Interviewer: The target is a NUDIX hydrolase from Paenibacillus, possibly just one domain of it: MTVKHESLHKTKWVELMQRTSEEHGTYIYIREPWLLNGKAVSVLPYRRDESGYVQFLLRGEMADSPVFGTVKGGMDKEGETPRQCAVRELLEEVGYTADEVNLIALGMARTSKLNTTKMYLFAVDVTNLPYEEPKGDGTANEANAYCQWVSEADAIGYEDPVIHTTMLRLYNWTNQQEGE

The starting design is a 70-residue minibinder: DLKDIEELLKRRGIDAKISSEFKDGELKLDVIVSKNVPPNFDVEFDIVQALLSRYLEEENITITVTFEKD

Where do they meet?

Designer: The binder's third strand pairs, backbone to backbone, with the target strand running from Met1 to Ser7. The binder's second helix lies against target strand residues, including His5, Arg19, Arg31 and Lys118, and the loop around Asn37. All structures and binding changes here are computed, with no measurement to confirm them.

Interviewer: The first candidate is D42R. Binder Asp42, on that helix, forms a salt bridge with target Lys118. Does the mutation damage binding?

Designer: It does; predicted binding suffers greatly, and no reliable bound arrangement emerges. Arginine puts a positive charge beside the lysine, probably turning attraction into repulsion. The starting design remains the current lead.

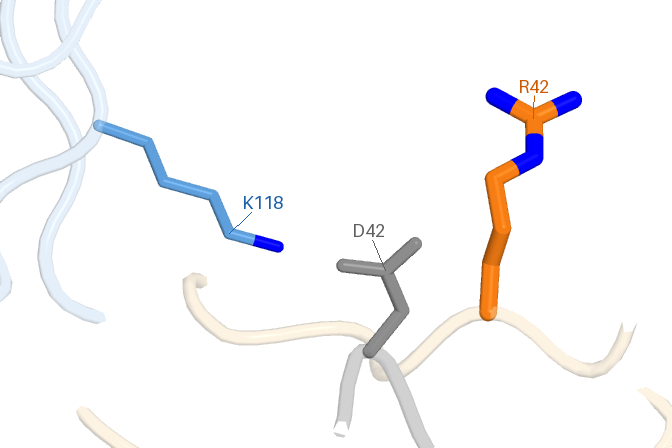
D42R overlaid on the earlier pose, with the old side chain gray, the new one orange and target Lys118 blue. Throughout, dashed lines are the polar contacts of just the one model drawn; some don't hold up in repeat predictions, and the text doesn't count them.

Interviewer: Binder Phe45 rests against target Gly38, Thr116 and Lys118. Binder Glu57 grazes target Lys10, and binder Thr64 skims target Thr2 to Lys4. Do F45M, E57Y and T64Y together leave binding unchanged?

Designer: No, predicted binding drops sharply, and the binder's placement becomes uncertain. Losing the helix's broad aromatic ring may be responsible, but the mutations can't be judged separately.

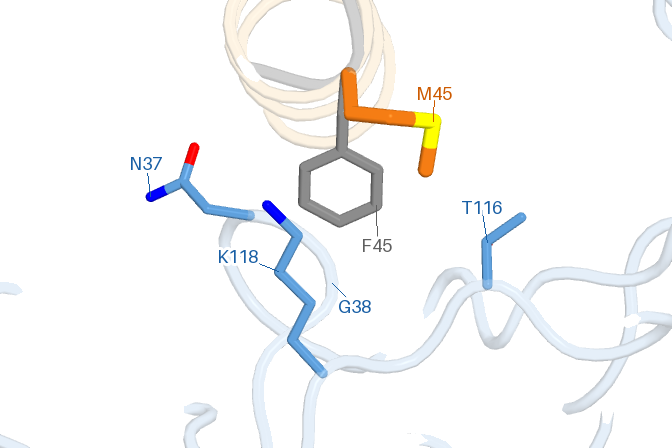
F45M overlaid on the earlier pose, near target Asn37, Gly38, Thr116 and Lys118.

Interviewer: Glu59, in a binder loop, only brushes target Ser7 and Lys10. What consequence does E59L have?

Designer: Modelled binding becomes much weaker, with no dependable docking. Such slight contacts don't explain that, though the negative charge may help at a distance on this lysine- and arginine-rich surface.

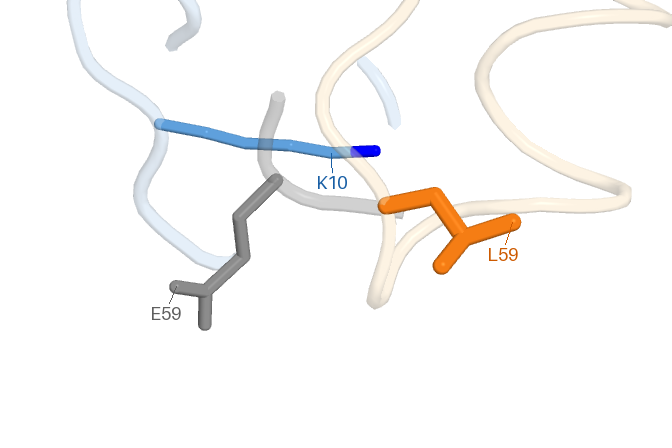
E59L overlaid on the earlier pose, near target Lys10.

Interviewer: Glu44, on the binder helix, touches target Val3, hydrogen-bonds to His5 and forms a salt bridge with Arg19. Would E44L tighten or loosen the grip?

Designer: Loosen it greatly, according to the prediction, which finds no convincing complex. Leucine could supply nonpolar contact, but neither the hydrogen bond nor the charge, which likely explains the loss.

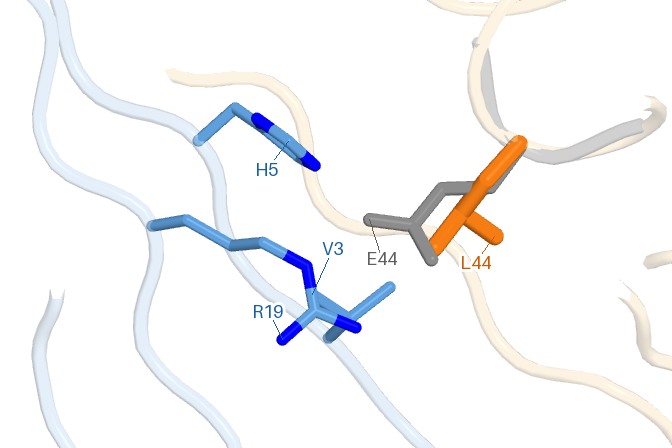
E44L overlaid on the earlier pose, near target Val3, His5 and Arg19.

Interviewer: Take F45L, E57Y and V65K. Binder Phe45 lies against target Gly38, Thr116 and Lys118, binder Glu57 grazes target Lys10, and binder Val65 pairs backbones with target Val3. Assess whether these damage binding.

Designer: They do; computed binding suffers badly, and no trustworthy placement remains. Ring removal and E57Y both recur from an earlier candidate, while lysine brings charge near the target's nonpolar Val3. Any could contribute, and none is kept.

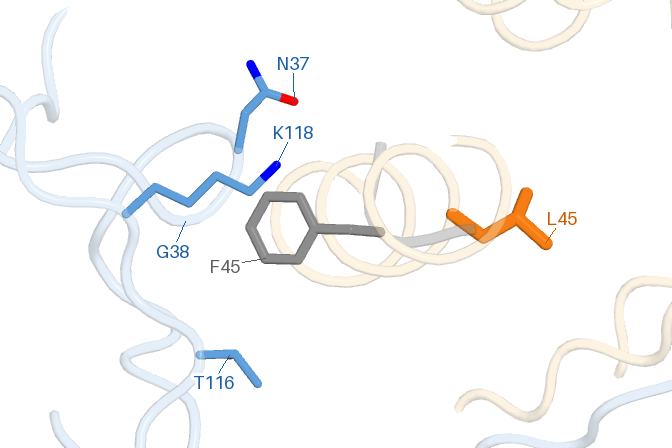
F45L overlaid on the earlier pose, near target Asn37, Gly38, Thr116 and Lys118.

Interviewer: Tyr55, in a binder loop, scarcely reaches target Lys10. Does Y55F leave binding unchanged?

Designer: No, predicted binding goes up. Phenylalanine makes the same faint contact, so the interface offers no clear explanation. Perhaps dropping the hydroxyl suits the binder's own packing. This candidate becomes the current lead.

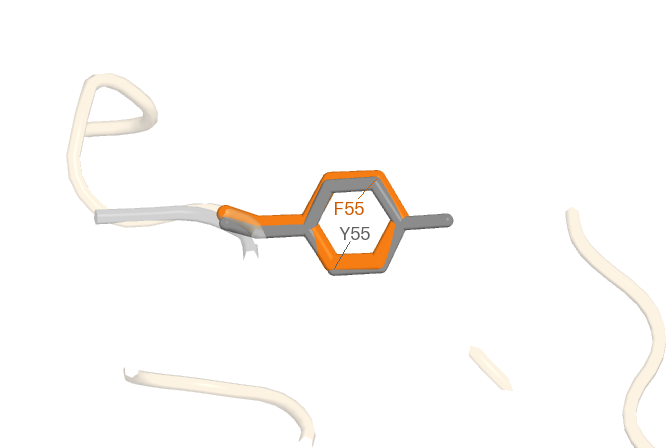
Y55F, with no target residue close enough to draw.

Interviewer: Binder Glu44 engages target Val3, His5 and Arg19, while binder Ile61 and Ile63 pair backbones with target Ser7 and His5, respectively. What follows from adding E44Y, I61L and I63V?

Designer: Binding is expected to become far weaker, with no well-defined complex. I suspect the bulky, neutral tyrosine, which cannot keep the salt bridge, although the strand mutations may share the blame.

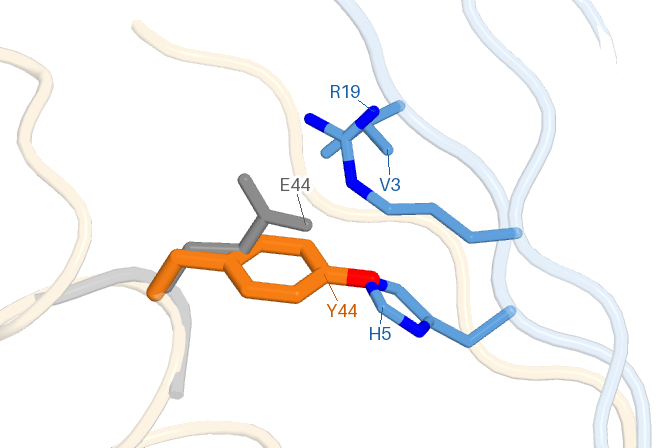
E44Y overlaid on the earlier pose, near target Val3, His5 and Arg19.

Interviewer: Gln49, on the binder helix, hydrogen-bonds to target Arg31 and nestles against Asn37 and Gly38. Would Q49V, with I61A and I63M opposite target Ser7 and His5, tighten or loosen the grip?

Designer: Loosen it severely in the model, leaving the binder's position unresolved. Valine lacks glutamine's reach and polar amide, and is less comfortable in a helix. That is a plausible cause, but it isn't isolated.

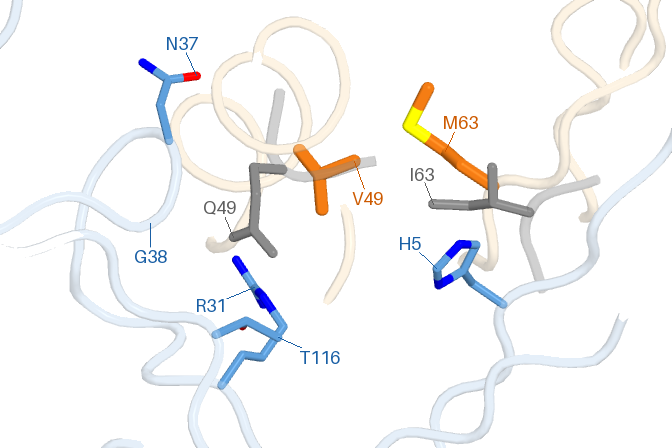
Q49V and I63M overlaid on the earlier pose, near target His5, Arg31, Asn37 and Gly38.

Interviewer: Binder Leu56 touches target Pro33 and bonds through its backbone to Lys10. Binder Glu59 brushes target Ser7 and Lys10, and binder Ile63 pairs with target His5. Assess whether L56F, E59D and I63M damage binding.

Designer: They do; predicted binding suffers. The backbone bonds survive and binder Met63 adds packing against target His5, but binder Phe56 lacks the Pro33 contact. Elsewhere, binder Pro39 meets target Met1, binder Phe45 trades target Gly38 and Thr116 for His5 and Tyr29, and binder Asp42 loses its salt bridge. The combination may nudge the helix out of place.

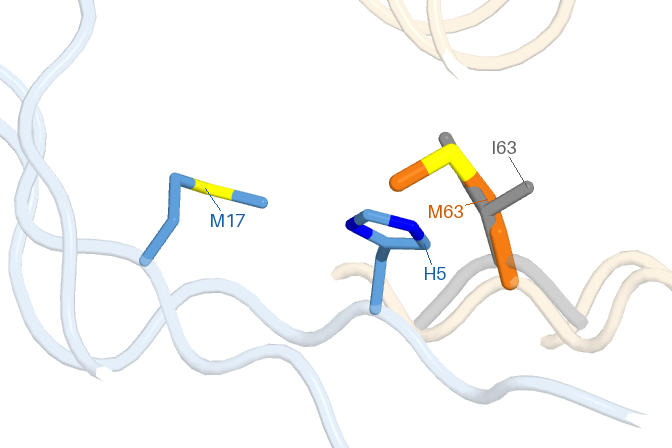
I63M beside target His5 and Met17.

Interviewer: Thr66, on the binder strand, hydrogen-bonds to target Thr2. Does T66S leave binding unchanged?

Designer: Yes, about unchanged in the prediction. Serine keeps the hydrogen bond, suggesting that threonine's methyl group adds little. The current lead retains threonine and still carries only Y55F.

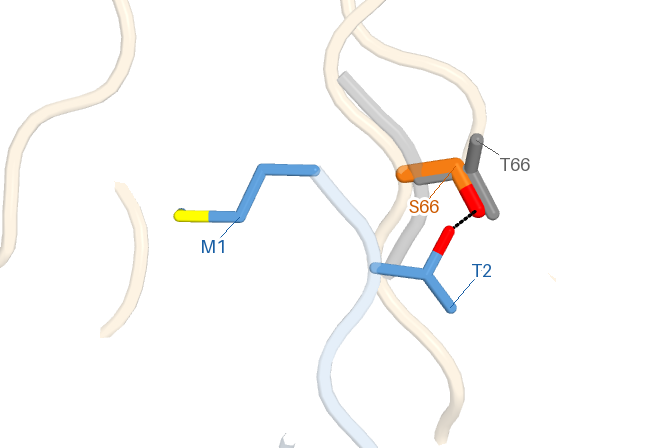
T66S beside target Met1 and Thr2.

Interviewer: Binder Val65 shares a backbone hydrogen bond with target Val3. What consequence does V65M have?

Designer: Computed binding becomes weaker. Methionine keeps that bond and adds packing against Val3, but binder Phe45 shifts from target Gly38 and Lys118 toward His5 and Tyr29, and binder Asp42 again loses its salt bridge. The longer side chain seems to gain local contact at the helix's expense.

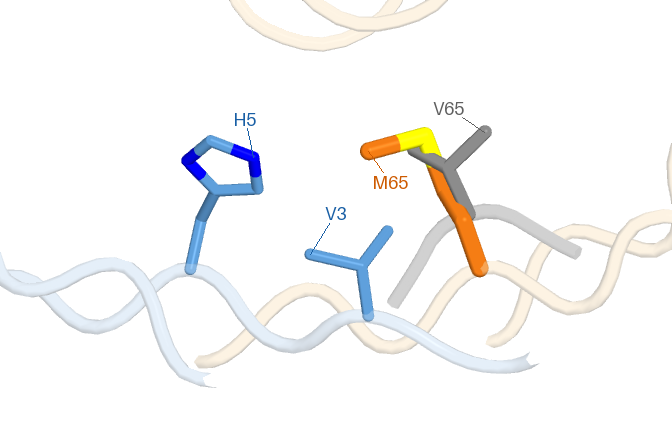
V65M beside target Val3 and His5.

Interviewer: Binder Asn36, in a loop, has no lasting target contact. Binder Pro39 grazes target Met1, and binder Phe41, on the helix, now only skims target Arg19 and His24. Would N36S, P39Y and F41Y tighten or loosen the grip?

Designer: Tighten it, the prediction says. Binder Tyr39 lies against target Met1 and hydrogen-bonds to Arg19, a pairing that suits a ring tipped with a hydroxyl. Binder Ser36 makes no consistent contact, and binder Tyr41 only brushes target Arg19. P39Y offers the visible explanation, but no candidate tests it alone. All three join Y55F in the current lead.

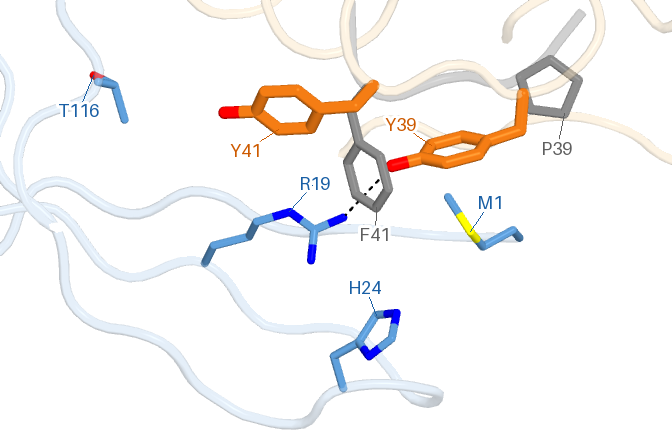
F41Y and P39Y with target Met1, Arg19, His24 and Thr116.

Interviewer: Binder Ile63 and Val65 pair backbones with target His5 and Val3, and binder Thr66 hydrogen-bonds to target Thr2. Assess whether I63V, V65F and T66E damage binding.

Designer: They do; modelled binding suffers heavily. Yet those bonds persist, binder Phe65 presses against target Val3 and His5, and binder Tyr41 settles against target Arg19. The contacts don't account for the loss. Crowding at position 65 would fit the methionine and lysine candidates, but remains a guess.

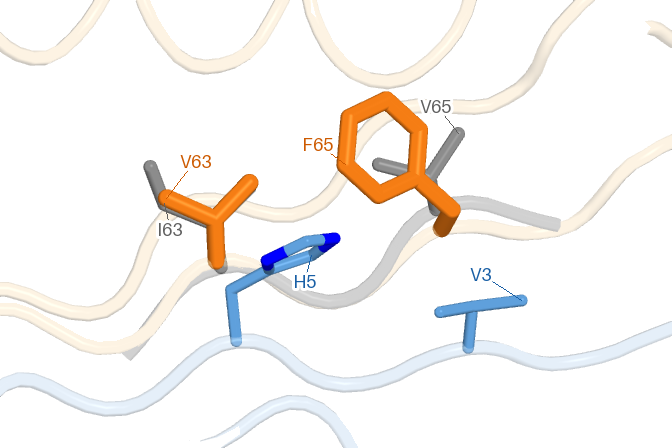
V65F and I63V beside target Val3 and His5.

Interviewer: Return to binder Glu44, which touches target Val3, hydrogen-bonds to His5 and pairs its charge with Arg19. Does E44Q leave binding unchanged?

Designer: No, predicted binding falls steeply. Glutamine is nearly the same shape and preserves the packing and the hydrogen bond, but the salt bridge disappears. That points to the negative charge as the key feature, consistent with the leucine and tyrosine candidates.

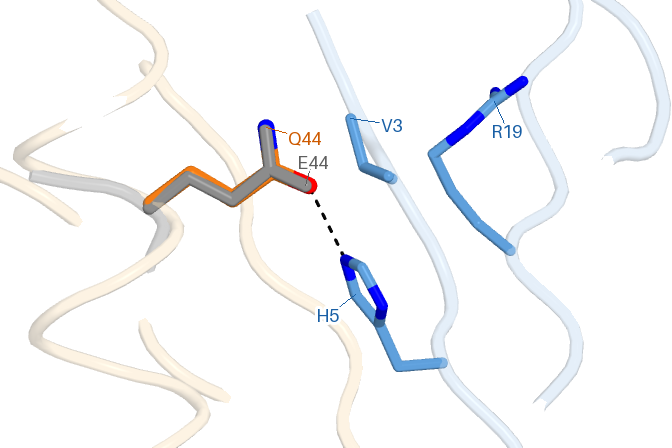
E44Q beside target Val3, His5 and Arg19.

Interviewer: Binder Phe45 sits against target Gly38, Thr116 and Lys118. What does F45Q alone do to binding?

Designer: It becomes weaker in the model. Glutamine makes only glancing contact with target His5 and Thr116. A flat ring probably covers this patch better than a flexible polar chain, and the methionine and leucine candidates hint that being nonpolar may not suffice.

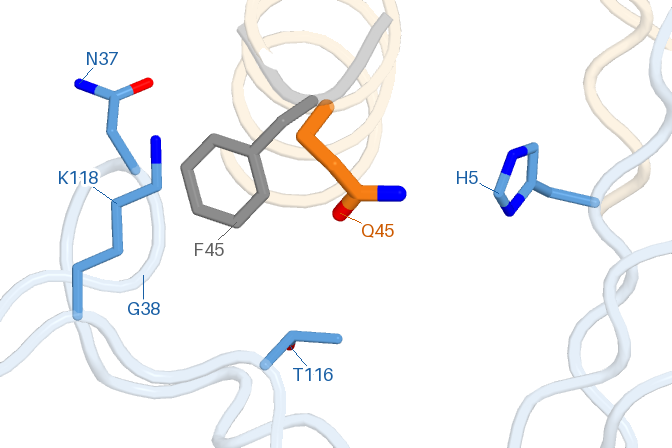
F45Q with target His5, Asn37, Gly38, Thr116 and Lys118.

Interviewer: Binder Ile61 pairs its backbone with target Ser7. Would I61D tighten or loosen the grip?

Designer: Likely neither; predicted binding is about the same. Aspartate keeps the backbone bond, which presumably depends little on this side chain. Binder Asp46 gains a salt bridge with target Lys39, and binder Ser53 switches its hydrogen bonding from target Asn37 to Arg31 and the Leu35 backbone. Meanwhile, binder Leu56 leaves target Pro33, and binder Glu58 loses its bond to target Lys10. These shifts may cancel out. The current lead keeps isoleucine.

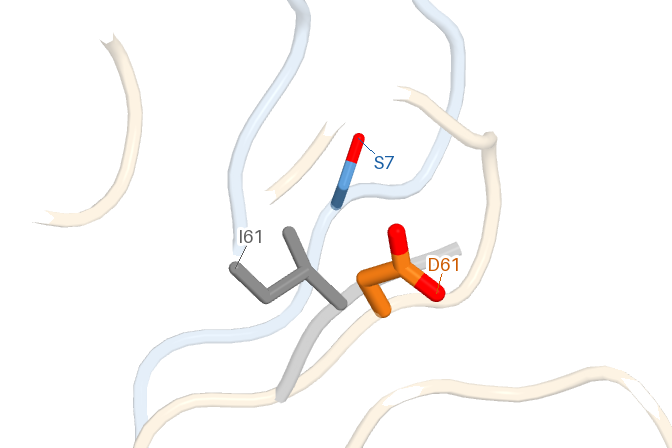
I61D beside target Ser7.

Interviewer: Consider E44R, L56Q and E57V. Binder Glu44 engages target Val3, His5 and Arg19, binder Leu56 contacts target Lys10 and Pro33, and binder Glu57 grazes that lysine. Do these damage binding?

Designer: They do; computed binding suffers greatly, with no credible bound arrangement. Arginine at position 44 would face the target's Arg19, so repulsion is a likely contributor, though the loop mutations could matter too.

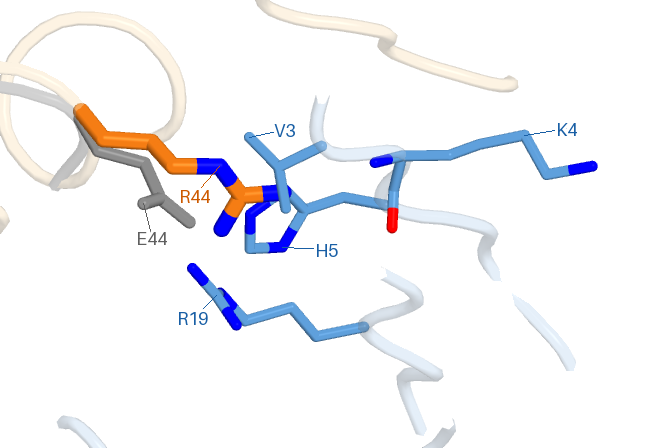
E44R overlaid on the earlier pose, near target Val3, Lys4, His5 and Arg19.

Interviewer: Which design comes out best overall?

Designer: The one carrying N36S, P39Y, F41Y and Y55F. It is predicted to bind far better than the start, with a confidently modelled interface. Its sequence is: DLKDIEELLKRRGIDAKISSEFKDGELKLDVIVSKSVPYNYDVEFDIVQALLSRFLEEENITITVTFEKD

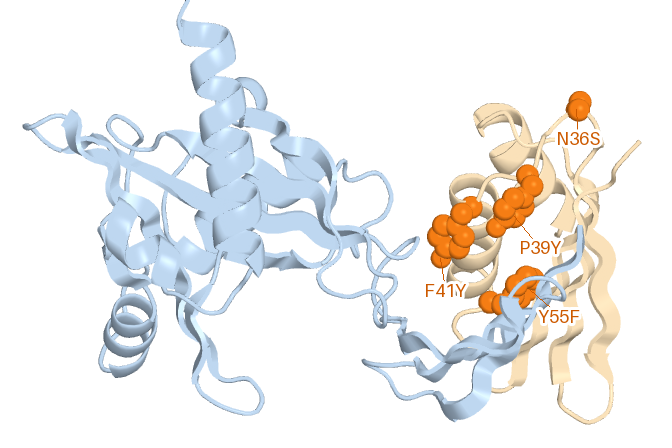
The final complex, with the target pale blue, the binder pale orange and the side chains that differ from the start as orange spheres.

Interviewer: What does this target want from a binder?

Designer: The predictions favor a strand paired with the target's first strand through binder positions 61, 63, 65 and 67, next to a helix that answers the target's positive charges. That means binder Glu44 facing target Arg19 and binder Asp42 facing target Lys118. They also favor an aromatic ring at binder position 45, and glutamate over leucine at 59 despite its slight contact.

The best design has phenylalanine at 55, a predicted gain on its own, and a tyrosine at 39 reaching target Met1 and Arg19, supported only as part of a group. It retains the binder's nonpolar Val48 and Leu52 against the target's strands, and its polar Gln49 and Ser53 by target Arg31 and Asn37, though none of these is tested singly.

Aspartate at binder position 61 and serine at 66 appear tolerated. The predictions argue against neutralizing Glu44, reversing the charge at 42, removing the ring at 45 or enlarging Val65, even when a bigger side chain adds contact.